Q: The target is a hemerythrin-like domain-containing protein from Pseudomonadota.

Target sequence: MNTKDKHMLDYPQVALAFMNHDHAEFIEMREQLLAALAKEGTTAEVDALLDRLLEHTRTHFGEEERQMREAQFPPYPMHKGEHDRVLTEMEGRVAEWKQGRDAEALRNWMDKAVGDWFVNHVGMMDFVTARFIAATQS

Starting minibinder: MSSETLLEIFEIVFEARIEEMLRRLKKQLRKTAGDEERVRRFLRDIEKALKFFRSVDEEYEKYKRR

This is the structural model for those sequences.
Amino acid sequence: MNTKDKHMLDYPQVALAFMNHDHAEFIEMREQLLAALAKEGTTAEVDALLDRLLEHTRTHFGEEERQMREAQFPPYPMHKGEHDRVLTEMEGRVAEWKQGRDAEALRNWMDKAVGDWFVNHVGMMDFVTARFIAATQS
Amino acid sequence: MSSETLLEIFEIVFEARIEEMLRRLKKQLRKTAGDEERVRRFLRDIEKALKFFRSVDEEYEKYKRR
């Protein structure tokens, strides 16, 4: 069993290709971060991975939100609200890591809290949102 | 966009996901069993999803009445 198998998340493909691409990139970055923490990588290496992950998330959420607005997706405020909550949480966790350098706390959060949220959010809100947007584009 | 087209989109969205969603929810519940913090997060995520789905249903009902 390799490291990839230990951290695999069971999440669905959705109806929009760009979301599937961005979701896969997020998982790759999460796996890189978890691997860096497991081998006790430098604080600079972990900082760079976290900064990349946060910026990737901002960009991905922004594009989802843009398409939700263009499609006039009725529950846009609820989906954006969850995005905003997650970004605030990520920003706080990045700050906590940079202040305290607690690798166990960061690893636990990235493995469990982020992993669980990703599966739930993609499988529920993203799945429905992508179907709606794809249907408006055909 | 016509009301009829939008109603069809809502119906497609609701019909397309239930089997896979249920399978994943069962898997997540088993995975989180015995970890109180993960169970709390799971329940919170489910509650948010239910409110989200209810919001979609409420918009659908408004279009049906128009």

A: All structures and binding outcomes here are computed predictions, not measurements.

Q: What does the first trial, R24Q/R38Y/F52L, do to the binder?

A: It is predicted to bind far worse, so the starting design remains the baseline. Originally, R24 and R38 form salt bridges with target D10 and D116, while F52 lies against target F73, P75, M78, M125 and V128. The mutant cannot be placed reliably on the target, and no single mutation can be blamed.

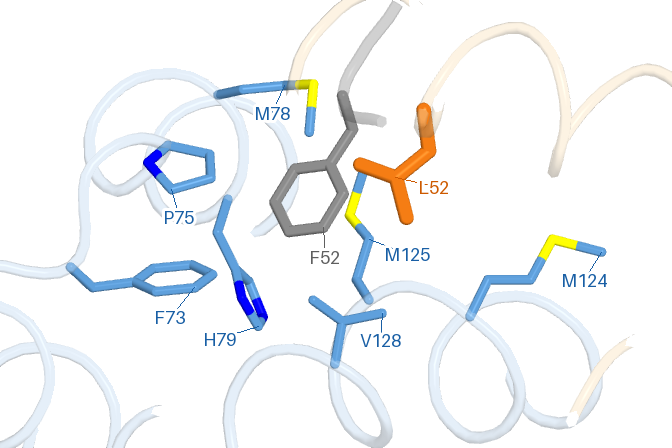
F52L near target F73, P75, M78 and V128, with the old side chain gray, the new one orange and target residues blue. Throughout, dashed lines are the polar contacts of just the one model drawn; some don't hold up in repeat predictions, and the text doesn't count them.

Q: What about R24F alone?

A: This is expected to hurt, and it is dropped. The arginine, in helix 2, pairs with target D10 and hydrogen-bonds to its backbone. Phenylalanine can do neither and turns to target V119, N120, G123 and M124, apparently a poor exchange.

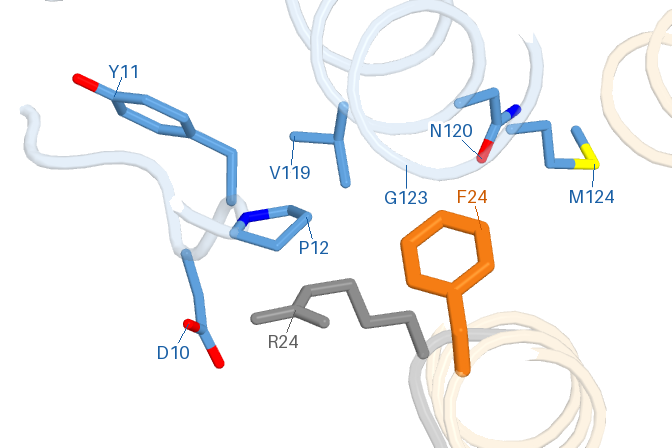
R24F with target D10, V119 and M124.

Q: How does S55A, in helix 3, fare?

A: It is expected to enhance affinity and becomes the baseline. Both side chains touch target M78, while binder M21 shifts from target M124 to F127. Alanine favors helices and may suit a greasy methionine neighbor better than serine does.

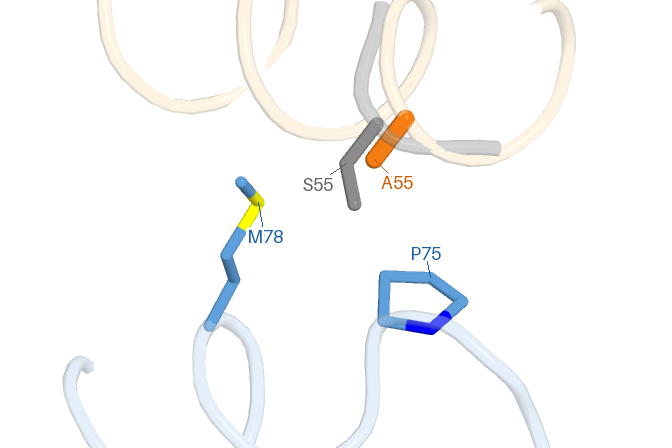
S55A beside target P75 and M78.

Q: And R17Y, in the loop after helix 1?

A: The mutant is expected to be a weaker binder and is set aside. Arginine only grazes target F127, whereas tyrosine reaches target M124 and V128. However, binder M21 and L25 lose their contacts with target F127 and M124, so the ring may displace its neighbors.

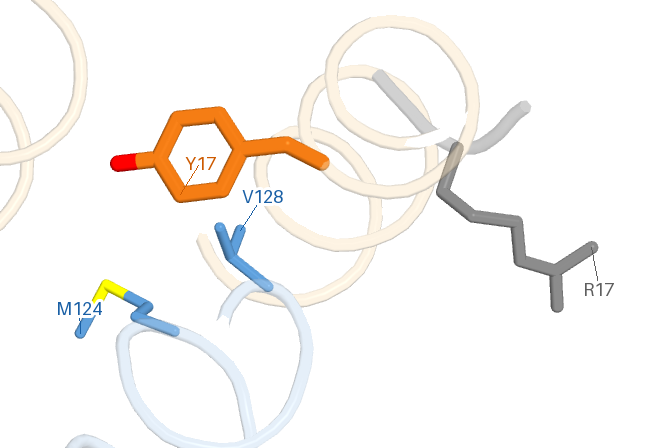
R17Y near target M124 and V128, with the old binder laid onto the new pose.

Q: What happens with D45W?

A: It is predicted to be harmful, leaving the baseline unchanged. This helix 3 aspartate hydrogen-bonds to target N120. Tryptophan gives up that bond and leans on target M124, which binder I46 and A49 stop touching. Both lost polarity and crowding could matter.

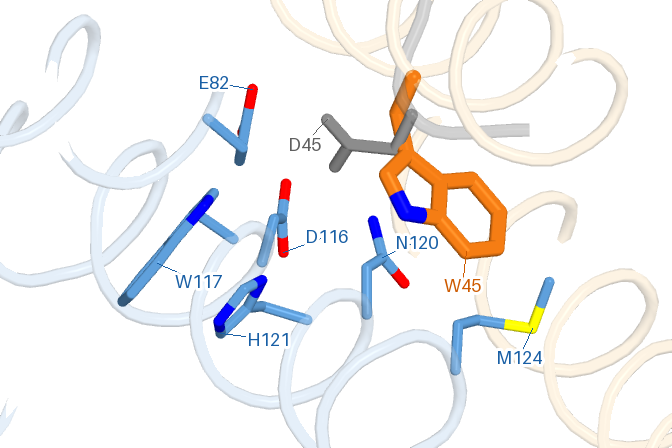
D45W with target E82, N120 and M124.

Q: Does M1Y, at the binder's tip, change anything?

A: It is predicted to be harmless but no real gain, so it is not kept. Methionine touches target T136. Tyrosine adds contact with target F132 and A71, including a hydrogen bond to the A71 backbone. Perhaps a chain end is too mobile to profit.

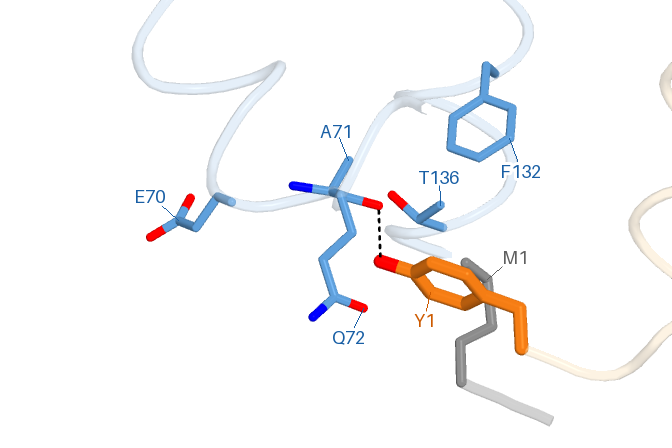
M1Y near target A71, F132 and T136.

Q: What does K48N do in helix 3?

A: It is expected to help and joins S55A in the baseline. Lysine forms a salt bridge with target E82 but also sits near positive target R85. Neutral asparagine hydrogen-bonds to E82, probably keeping a useful link while easing repulsion. Binder Q28 also gains a hydrogen bond to the backbone of target D116.

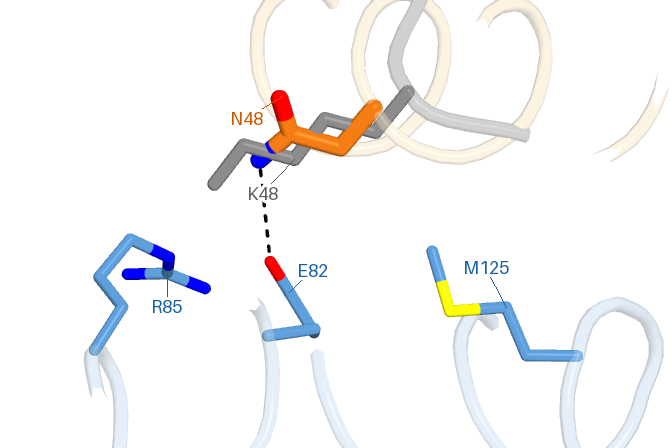
K48N beside target E82 and R85.

Q: How does R24F behave on this baseline?

A: It is again predicted to bind worse and is discarded. The ring lies along target V119, N120, G123 and M124, giving up the bond to the backbone of target D10. Binder R23 also loses its salt bridge to D10, suggesting that R24 steadies this whole edge.

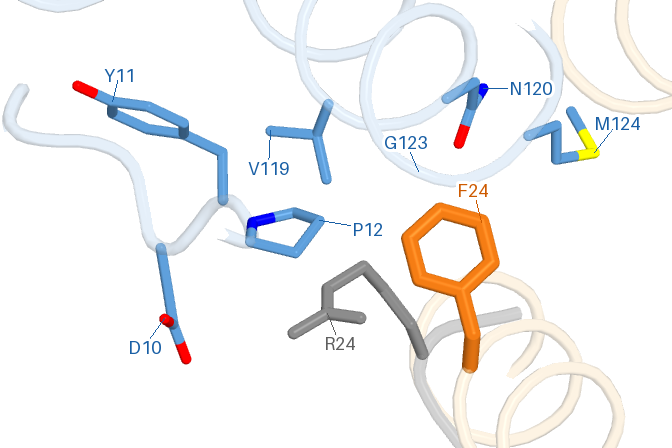
R24F with target D10, P12 and V119.

Q: What about E20L, in helix 2?

A: Affinity is expected to fall, so E20 stays. Neither side chain touches the target consistently. Binder R23 loses its bridge to target D10 and binder R24 leaves target V119, so the effect may be indirect.

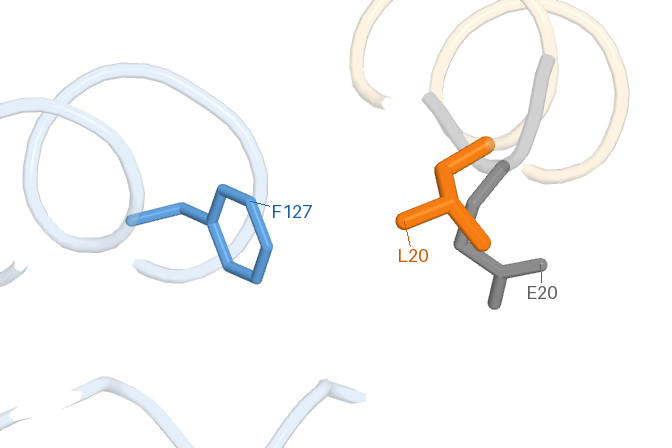
E20L near target F127.

Q: And A16V/K51S/V56L together?

A: This design is expected to be a stronger binder, and all three mutations enter the baseline. In the loop, V16 reaches target F127, where alanine had no lasting contact. In helix 3, S51 only brushes target M78, as lysine did, and L56 keeps valine's contact with target P75. Binder I9, I12 and V13 gain contacts with target T136, A135 and F132, respectively. A snugger nonpolar fit is plausible, but no mutation can be credited individually.

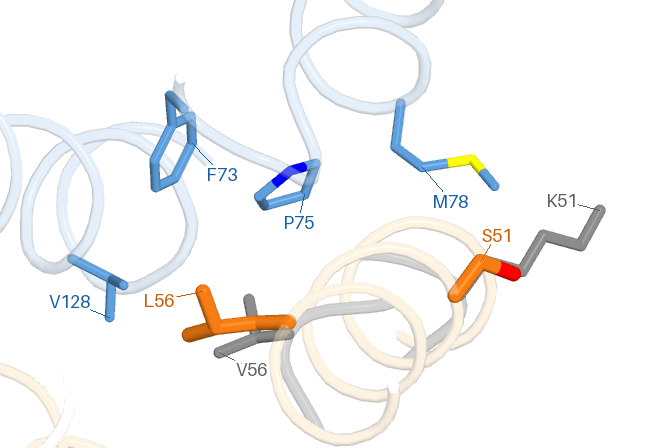
V56L and K51S near target P75 and M78.

Q: Does E20L act differently now?

A: It is still predicted to be harmful and is left out. Position 20 again has no stable target partner, but binder R24 lets go of target V119 and the D10 backbone. Glutamate might help position that arginine, though the contacts do not establish this.

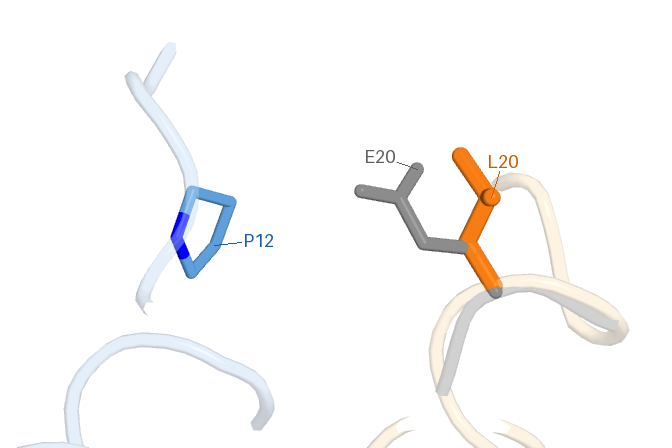
E20L near target P12.

Q: What if it is combined as F14I/R17L/E20L?

A: That is expected to reduce affinity sharply, and the baseline stands. None of the original residues holds steady target contact, and of the replacements only L20 does, with target F127. Binder I9, I12 and V13 lose their recently gained contacts, so helix 1 may shift. The individual effects cannot be separated.

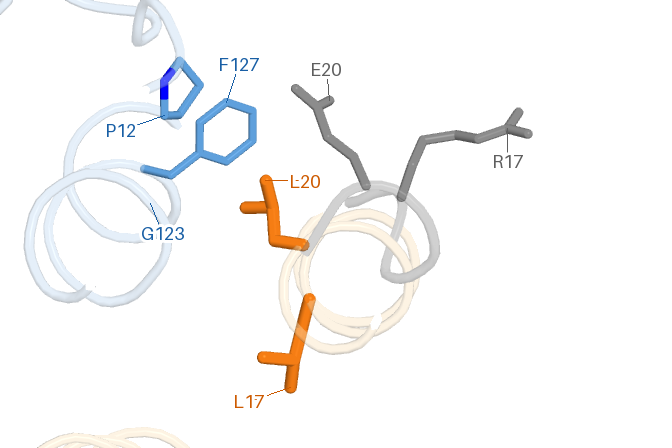
E20L and R17L near target P12, G123 and F127.

Q: How about L25F, in helix 2?

A: The mutant is predicted to bind worse, so leucine stays. Leucine rests against target M124, while phenylalanine finds no consistent partner. The larger, rigid ring probably fits this space poorly.

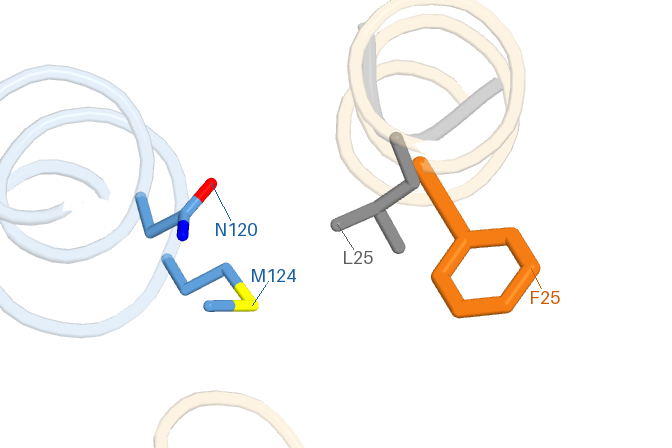
L25F beside target N120 and M124.

Q: What comes of V13A/R24F/E47G?

A: A much weaker binder is expected, and nothing is kept. A13 retains valine's contact with target F132, and position 47 has no regular target contact either way. F24 again trades the bond to target D10 for the surface around target M124. Glycine could also loosen helix 3, but the blame cannot be divided.

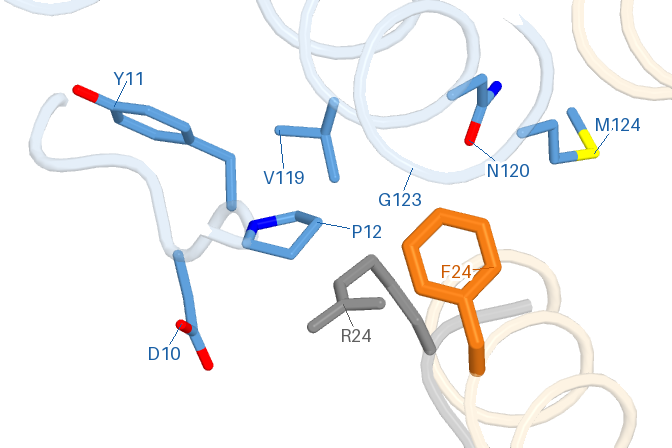
R24F with target D10, G123 and M124.

Q: And R24F by itself on the same baseline?

A: It is expected to hurt badly and is rejected, so it needs no other mutation to cause a large predicted loss. The bond to target D10 disappears as the ring settles by target V119, G123 and M124. Binder L25 loses target M124, perhaps displaced by the ring, and binder V16 loses target F127.

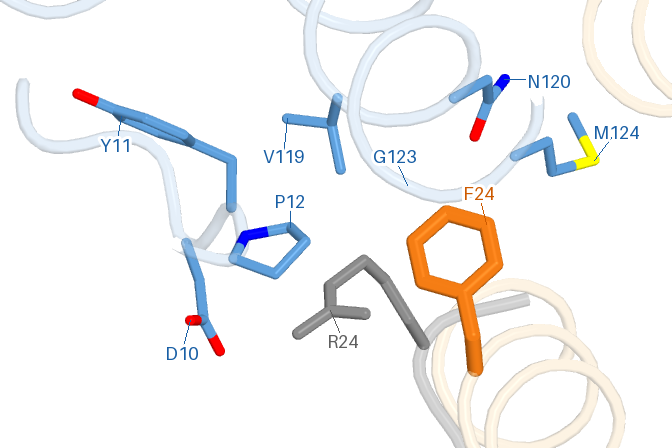
R24F with target D10, V119 and G123.

Q: What does D45A do?

A: It is predicted to be very harmful, so D45 remains. Although close to negative target E82, the aspartate now forms a salt bridge with target R85 as well as its hydrogen bond to target N120. Alanine merely touches N120. Since small and large replacements both fare poorly, the polar bonds probably matter more than size.

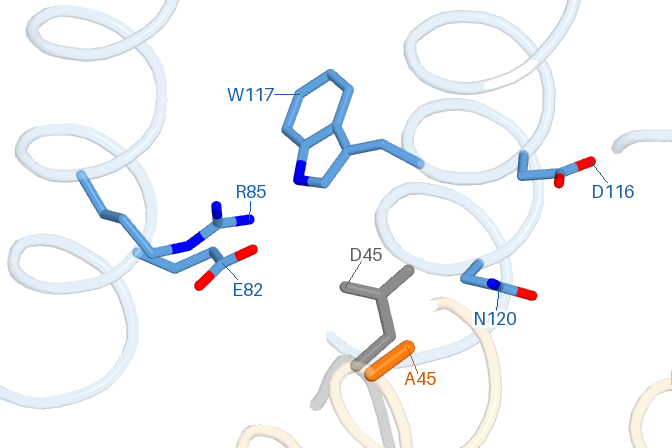
D45A with target E82, R85 and N120.

Q: What about L56Y?

A: Tyrosine is expected to reduce affinity and is not adopted. It keeps leucine's contact with target P75 and adds target F73 and V128, but binder I12 and V13 lose target A135 and F132. Its bulk may nudge helix 1 aside.

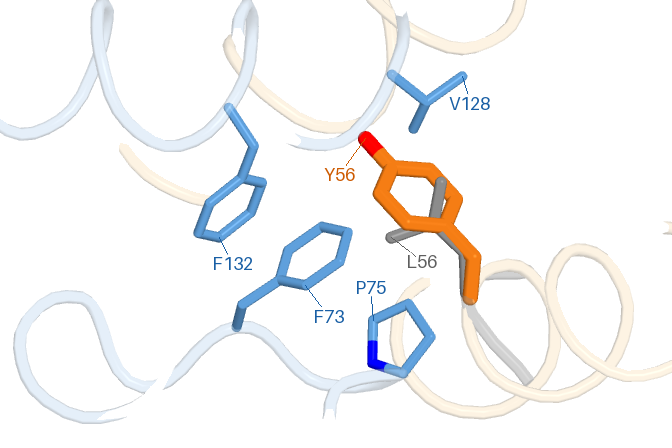
L56Y among target F73, P75, V128 and F132.

Q: Which design is best overall?

A: The one carrying A16V/K48N/K51S/S55A/V56L, which is predicted to bind far better than the start, with a confidently modelled interface.

Final sequence: MSSETLLEIFEIVFEVRIEEMLRRLKKQLRKTAGDEERVRRFLRDIENALSFFRALDEEYEKYKRR

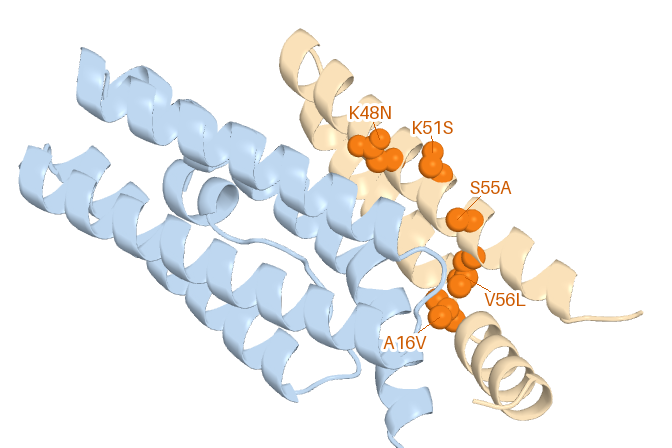
The final complex, with the target pale blue, the binder pale orange and side chains that differ from the start as orange spheres.

Q: What does this target want from a binder?

A: The predictions favor a close nonpolar fit bordered by specific polar bonds. Binder F52 covers the target patch around F73, M78 and V128, while binder M21, L25, I46, A49 and F53 surround target M124, and binder I9, F10 and V13 meet target F132. Most of these roles rest on modelled contacts rather than isolated mutations.

The clearest predicted preferences on the binder are arginine at 24 for target D10, aspartate at 45 for target R85 and N120, neutral asparagine at 48 for target E82, and alanine at 55. Modest aliphatic side chains suit 25 and 56, and glutamate is favored over leucine at 20 despite lacking steady contact.

The predictions argue against stripping the polar groups from 24 or 45, and against bulky aromatics at 17, 24, 25, 45 or 56, where any new contacts come with losses elsewhere.